Researcher: A helical phenylalanine sits among the nonpolar residues of this site on a DUF397 domain-containing protein from Actinomycetes. The binder is an 85-residue miniprotein.

Target: MLDATDATNGKPTPSPWRRAMACTSASCVEVKFVGEGVQVRDSKDIPGPILSFTKDEWNTFVAGVKNSEFEA

Starting binder: SAARRRRMRKDLRVAARFLARTTKDPRVKRLLEENIDSVIDAVLEDPDKRRRVEEVVENWSAGNIEESMLDLMIILLKAAKEILQ

This is the structural model for those sequences.
Amino acid sequence: MLDATDATNGKPTPSPWRRAMACTSASCVEVKFVGEGVQVRDSKDIPGPILSFTKDEWNTFVAGVKNSEFEA
Amino acid sequence: SAARRRRMRKDLRVAARFLARTTKDPRVKRLLEENIDSVIDAVLEDPDKRRRVEEVVENWSAGNIEESMLDLMIILLKAAKEILQ
């Protein structure tokens, strides 16, 4: 889901922000891939705080969450 | 219920640790490292933020754990910035 492939094949689309698959609440996480990094925001808080990950930070985050190795 | 509140606090604490490692705002980072529970309390005392956390925790699954964690991190970041104003 969060591992985006360029499906537009070079054709522009209106928004670079992508919603999480199950957006069923008053706030929905959106993700944008910027260069090799990732930005994250709440679609209902715009303008608002943005989380920024470098490529390495994002990969570490995803691996940690999936492995449950970030269990404190 | 008390069990639900304990689960929400546990999940928020994990998300706050991810946020502290990731945030580029040194004031937010310090706040989370020194006063994590104050930020969590601010989230749970705000009815709108609490309701959002409840939804995330109730829908938590292996298929959406990344999205769920990011949701919690964003909610915490907003609360932290409000405290710092």

Modeller: That is target F61, which meets binder F18, M69, L70 and M73. Every structure and binding outcome here is a prediction from a modelled interface, not a measurement.

Researcher: Take the best binder so far as the reference. Its K78 forms a salt bridge with target D45. How would a K78E variant fare?

Modeller: Likely far worse, with no reliable pose predicted. Glutamate presumably turns attraction to D45 into repulsion.

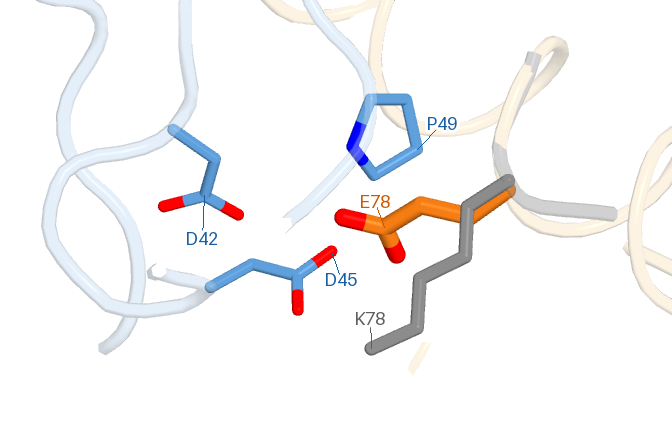
K78E overlaid on the reference pose near target D42, D45 and P49, with the old side chain gray, the new orange and target residues blue. These views use one predicted model apiece and draw its polar contacts as dashes; the description keeps to bonds found in a majority of the models.

Researcher: Binder R52 touches target S27, and K78 pairs with D45. Does binding get worse or better with R52H plus K78L?

Modeller: Far worse, most likely, and the binder's placement is uncertain. Losing the salt bridge may contribute, but neither mutation is isolated.

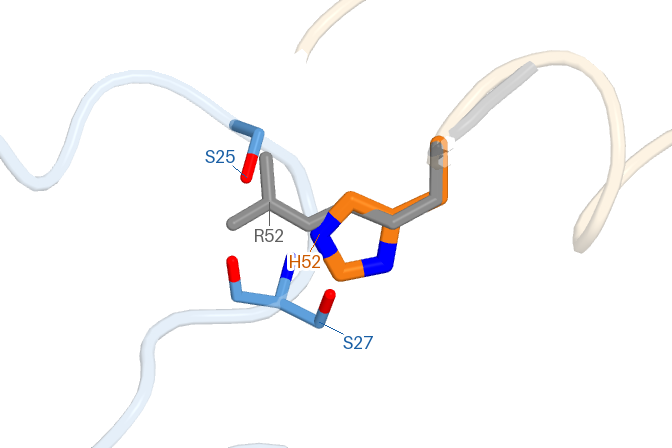
R52H overlaid on the reference pose beside target S25 and S27.

Researcher: Binder R17 has no steady contact, K24 bonds to target E57 and the S52 backbone, and L77 meets target P49 and L51. Do R17H, K24E and L77I make a better binder?

Modeller: No, a much poorer one is predicted, without a dependable pose. Repulsion from E57 is one possible cause among the three changes.

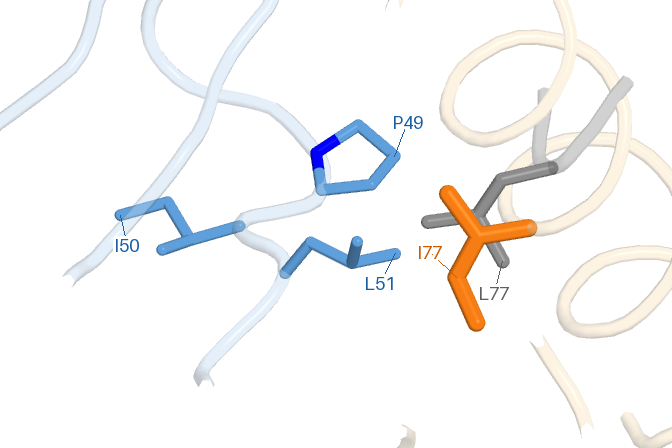
L77I with target P49, I50 and L51.

Researcher: Binder E66 makes a salt bridge with target K66. Does E66N impair binding?

Modeller: Yes, predicted binding is severely impaired, and no clear arrangement emerges. Short, neutral asparagine probably offers neither the charge pairing nor enough nonpolar surface to replace it.

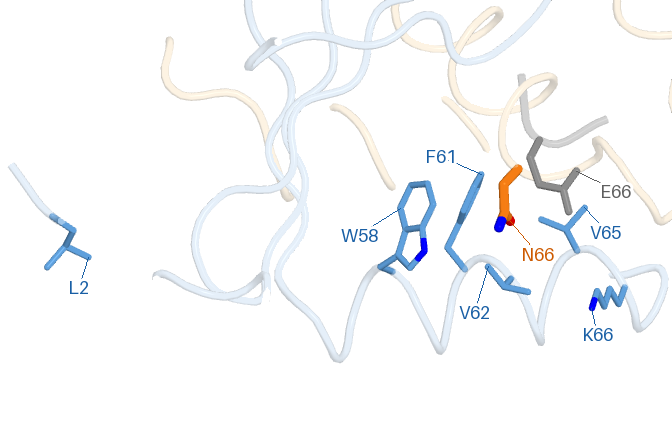
E66N near target W58, F61, V62, V65 and K66.

Researcher: Binder E55 grazes target S25 and A26, M73 lies against L51 and F61, and K78 pairs with D45. Do E55W, M73K and K78E strengthen or weaken the complex?

Modeller: They weaken it greatly in the prediction, leaving no trustworthy pose. K78E is damaging alone, so the others' effects are unknown.

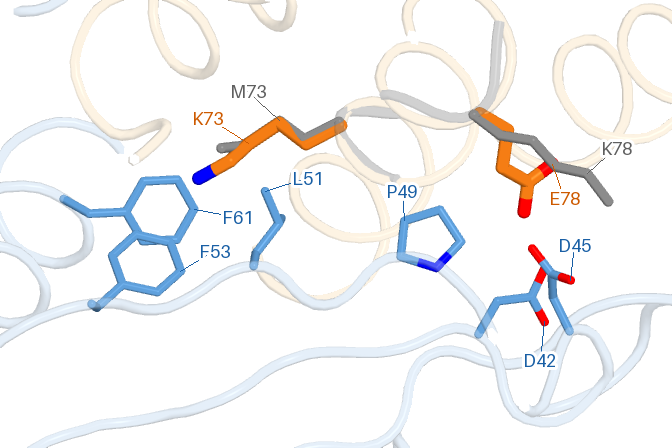
M73K and K78E overlaid on the reference pose near target D45, L51, F53 and F61.

Researcher: Binder K24 holds target S52 and E57, I65 touches target V65, and E67 meets target A20 and the M21 backbone. How would K24F, I65V and E67D fare together?

Modeller: Likely far worse, with placement unresolved. Phenylalanine cannot make lysine's polar bonds, and the shorter side chains may lose reach, but the causes are inseparable.

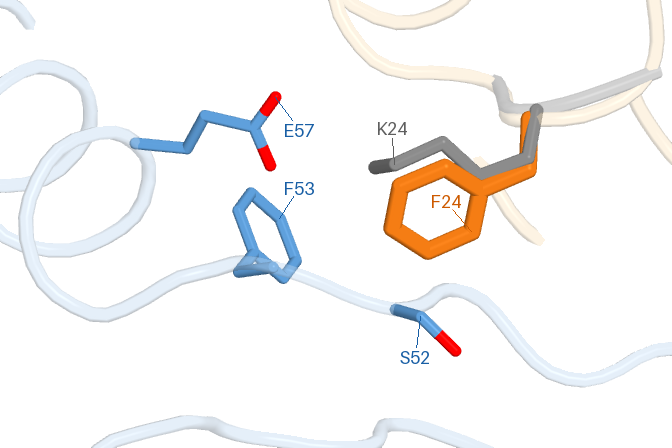
K24F overlaid on the reference pose beside target S52, F53 and E57.

Researcher: Does binding get worse or better with I65K alone, at that contact with target V65?

Modeller: Better, most likely, and this becomes the reference. Binder K65 only brushes V65, while binder E66 gains contact with target F61, and E67 with target L2. The benefit may come from these neighbours settling differently.

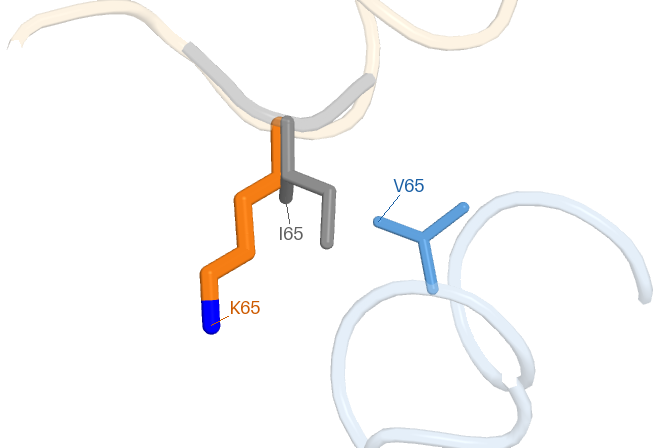
I65K beside target V65.

Researcher: Binder D11 has no steady partner, and I74 rests on target V40, R41 and L51. Is the variant with D11K and I74L a better binder?

Modeller: Yes, it is predicted to be, and both carry forward. L74 keeps those contacts and adds target D42, while K11 has no steady partner. Binder R52, E67 and L77 lose contact with target S27, L2 and L51, respectively. Leucine may suit the strands better, though neither mutation can take sole credit.

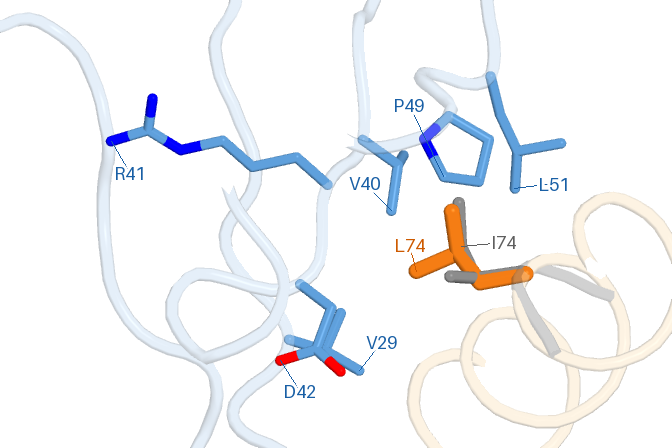
I74L against target V40, R41, D42 and L51.

Researcher: Binder S61 lacks a stable contact, E66 now lies against target F61 and V65, and D71 hydrogen-bonds to target S27 and touches V29. Do S61E, E66M and D71I impair binding?

Modeller: No, they improve predicted binding and join the reference. Binder M66 covers target F61, V62 and V65, I71 meets S27, V29 and D42, and binder E61 stays unengaged. Binder K10, V14 and F18 gain target A72, F70 and F53, respectively, while F18 leaves G64 and V65, and R52 leaves A26. Added nonpolar packing plausibly helps, but individual contributions are unresolved.

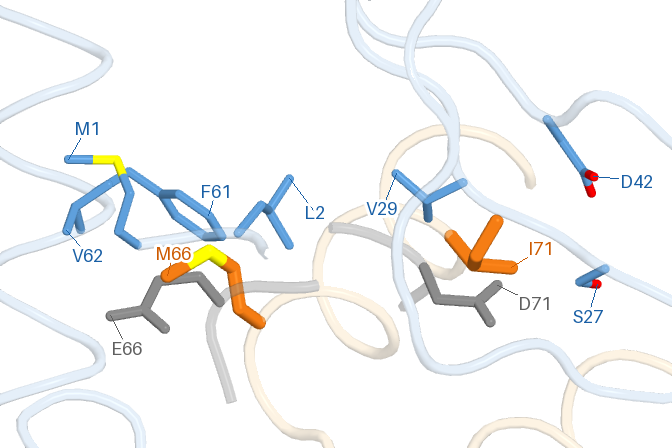
E66M and D71I with target S27, V29, D42, F61 and V62.

Researcher: Binder L74 now contacts target R41, D42, P49, I50 and L51. Does L74Y strengthen or weaken the complex?

Modeller: It weakens the modelled complex greatly. Tyrosine hydrogen-bonds to target D45 and the P49 backbone but loses I50. Binder L77 regains target L51, and I71 loses S27. The ring may be too bulky, though the contacts hardly explain so large a drop.

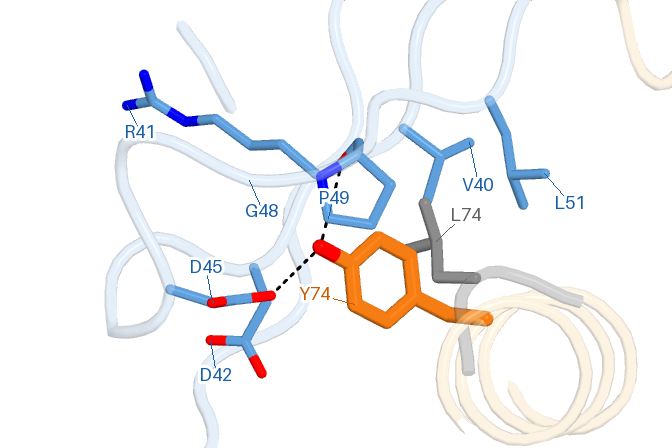
L74Y among target R41, D42, D45, P49 and L51.

Researcher: Binder K10 touches target A72. Were the binder to carry K10R, how would it fare?

Modeller: Likely on par with the reference, which stays. Arginine keeps the contact and the charge, so probably little changes.

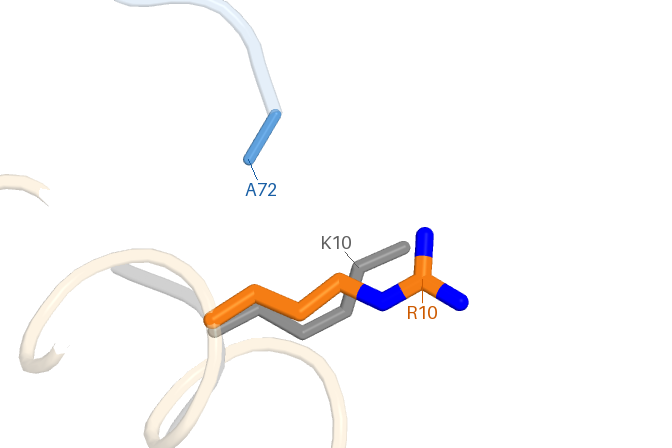
K10R beside target A72.

Researcher: Binder P47 makes no lasting target contact. Does binding get worse or better with P47E?

Modeller: Most likely neither, so proline stays. Glutamate also finds no partner, suggesting this position lies outside the interface.

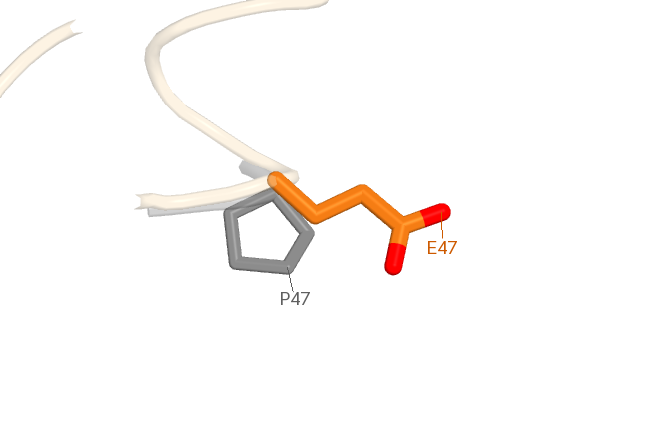
P47E, with no target residue close enough to draw.

Researcher: Binder R52 now forms salt bridges with target D42 and D45. Is the R52Y variant a better binder?

Modeller: No, they are predicted to be on par, and arginine stays. Tyrosine touches target S27 and D42 and hydrogen-bonds to D42, perhaps offsetting the lost bridges.

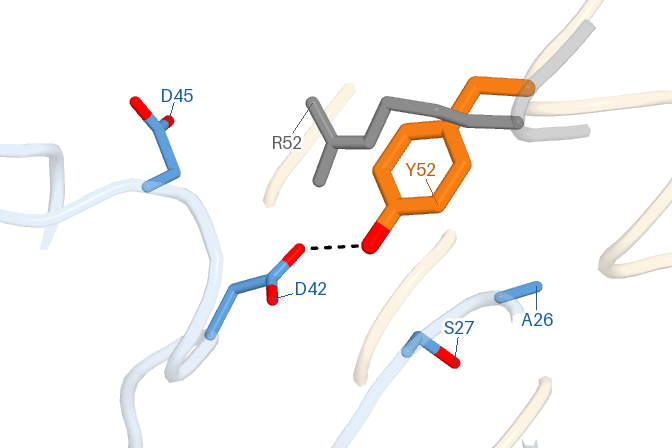
R52Y with target A26, S27, D42 and D45.

Researcher: Binder K24 still holds target S52 and E57, while E55 touches target T24 and hydrogen-bonds to S25 and the A26 backbone. Do K24I and E55K impair binding?

Modeller: Yes, predicted binding is impaired. Neither replacement keeps a steady contact, and binder F18 loses target F53. Either set of lost polar bonds could be responsible.

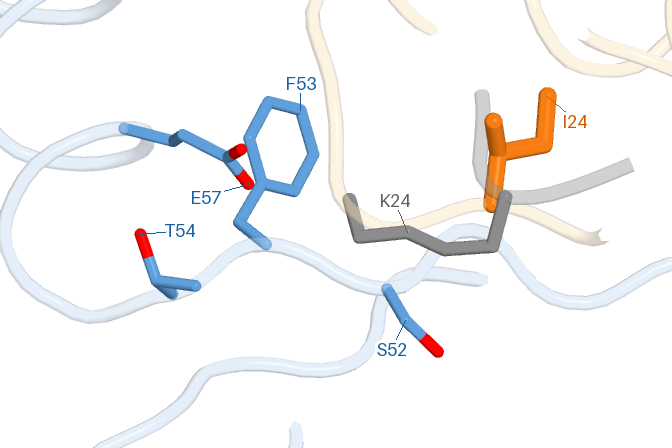
K24I near target S52, F53, T54 and E57.

Researcher: Binder L19 skims target L51, R21 skims E57, and I71 rests on S27, V29 and D42. Do L19I, R21G and I71E strengthen or weaken the complex?

Modeller: They are expected to weaken it. Binder I19 has no steady contact, G21 still skims E57, and E71 keeps S27 and V29 but brings negative charge near target D42. Binder K24 loses both bonds and F18 loses target F53, although N64 gains target M21 and M66 gains W58. Repulsion or a helix loosened by glycine could contribute.

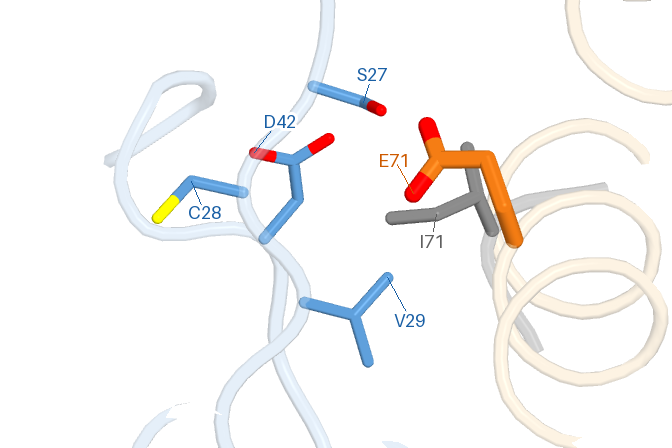
I71E beside target S27, C28, V29 and D42.

Researcher: With binder K10 on target A72 and P47 unengaged, how would K10R and P47E fare together?

Modeller: Likely on par with the reference, so neither is kept. R10 only grazes A72 and E47 finds no partner, consistent with each being neutral alone.

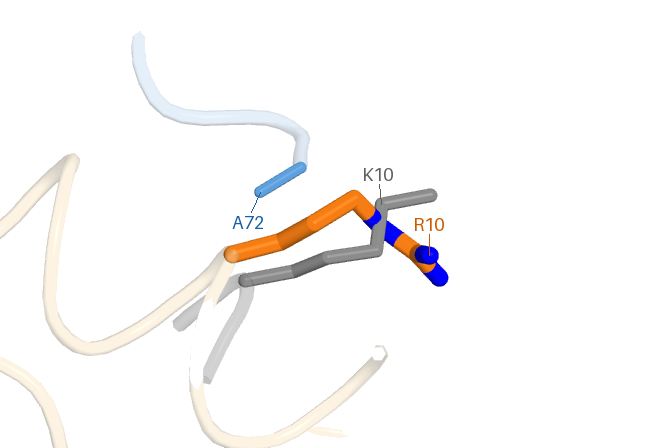
K10R near target A72.

Researcher: Which design is best overall?

Modeller: The one carrying D11K, S61E, I65K, E66M, D71I and I74L, predicted to bind far better than the start, with a confidently modelled interface.

Its sequence: SAARRRRMRKKLRVAARFLARTTKDPRVKRLLEENIDSVIDAVLEDPDKRRRVEEVVENWEAGNKMESMLILMLILLKAAKEILQ

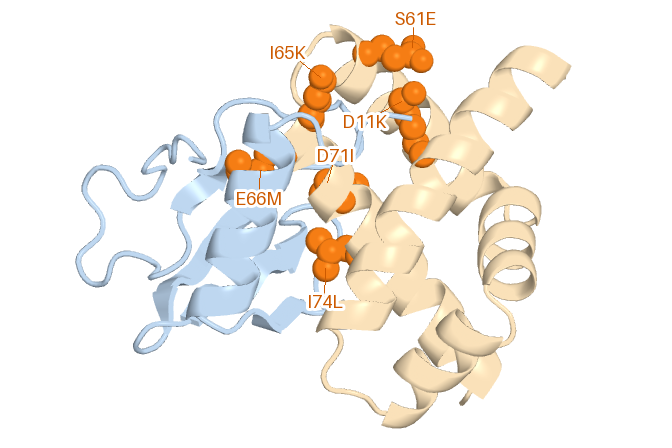
The whole complex, with the target pale blue, the binder pale orange and side chains that differ from the start as orange spheres.

Researcher: What does this target want from a binder?

Modeller: The predictions favor a nonpolar core. Binder F18, M66, M69, L70 and M73 cover the patch around target F53 and F61, while I71 and L74 lie along the strands. Around that core, they favor matched polar groups: binder K78 with target D45, K24 with target E57 and S52, and E55 with the target loop at S25 and A26, though the evidence for K24 and E55 comes from combined mutations. Lysine is preferred to isoleucine at binder position 65, where it ultimately pairs with target E71. Binder position 52 accepts arginine or tyrosine, and position 10 lysine or arginine.

The predictions disfavor glutamate at binder position 78, asparagine at 66 and tyrosine at 74. Less certainly, they argue against replacing K24 or putting glutamate at binder position 71, close to target D42.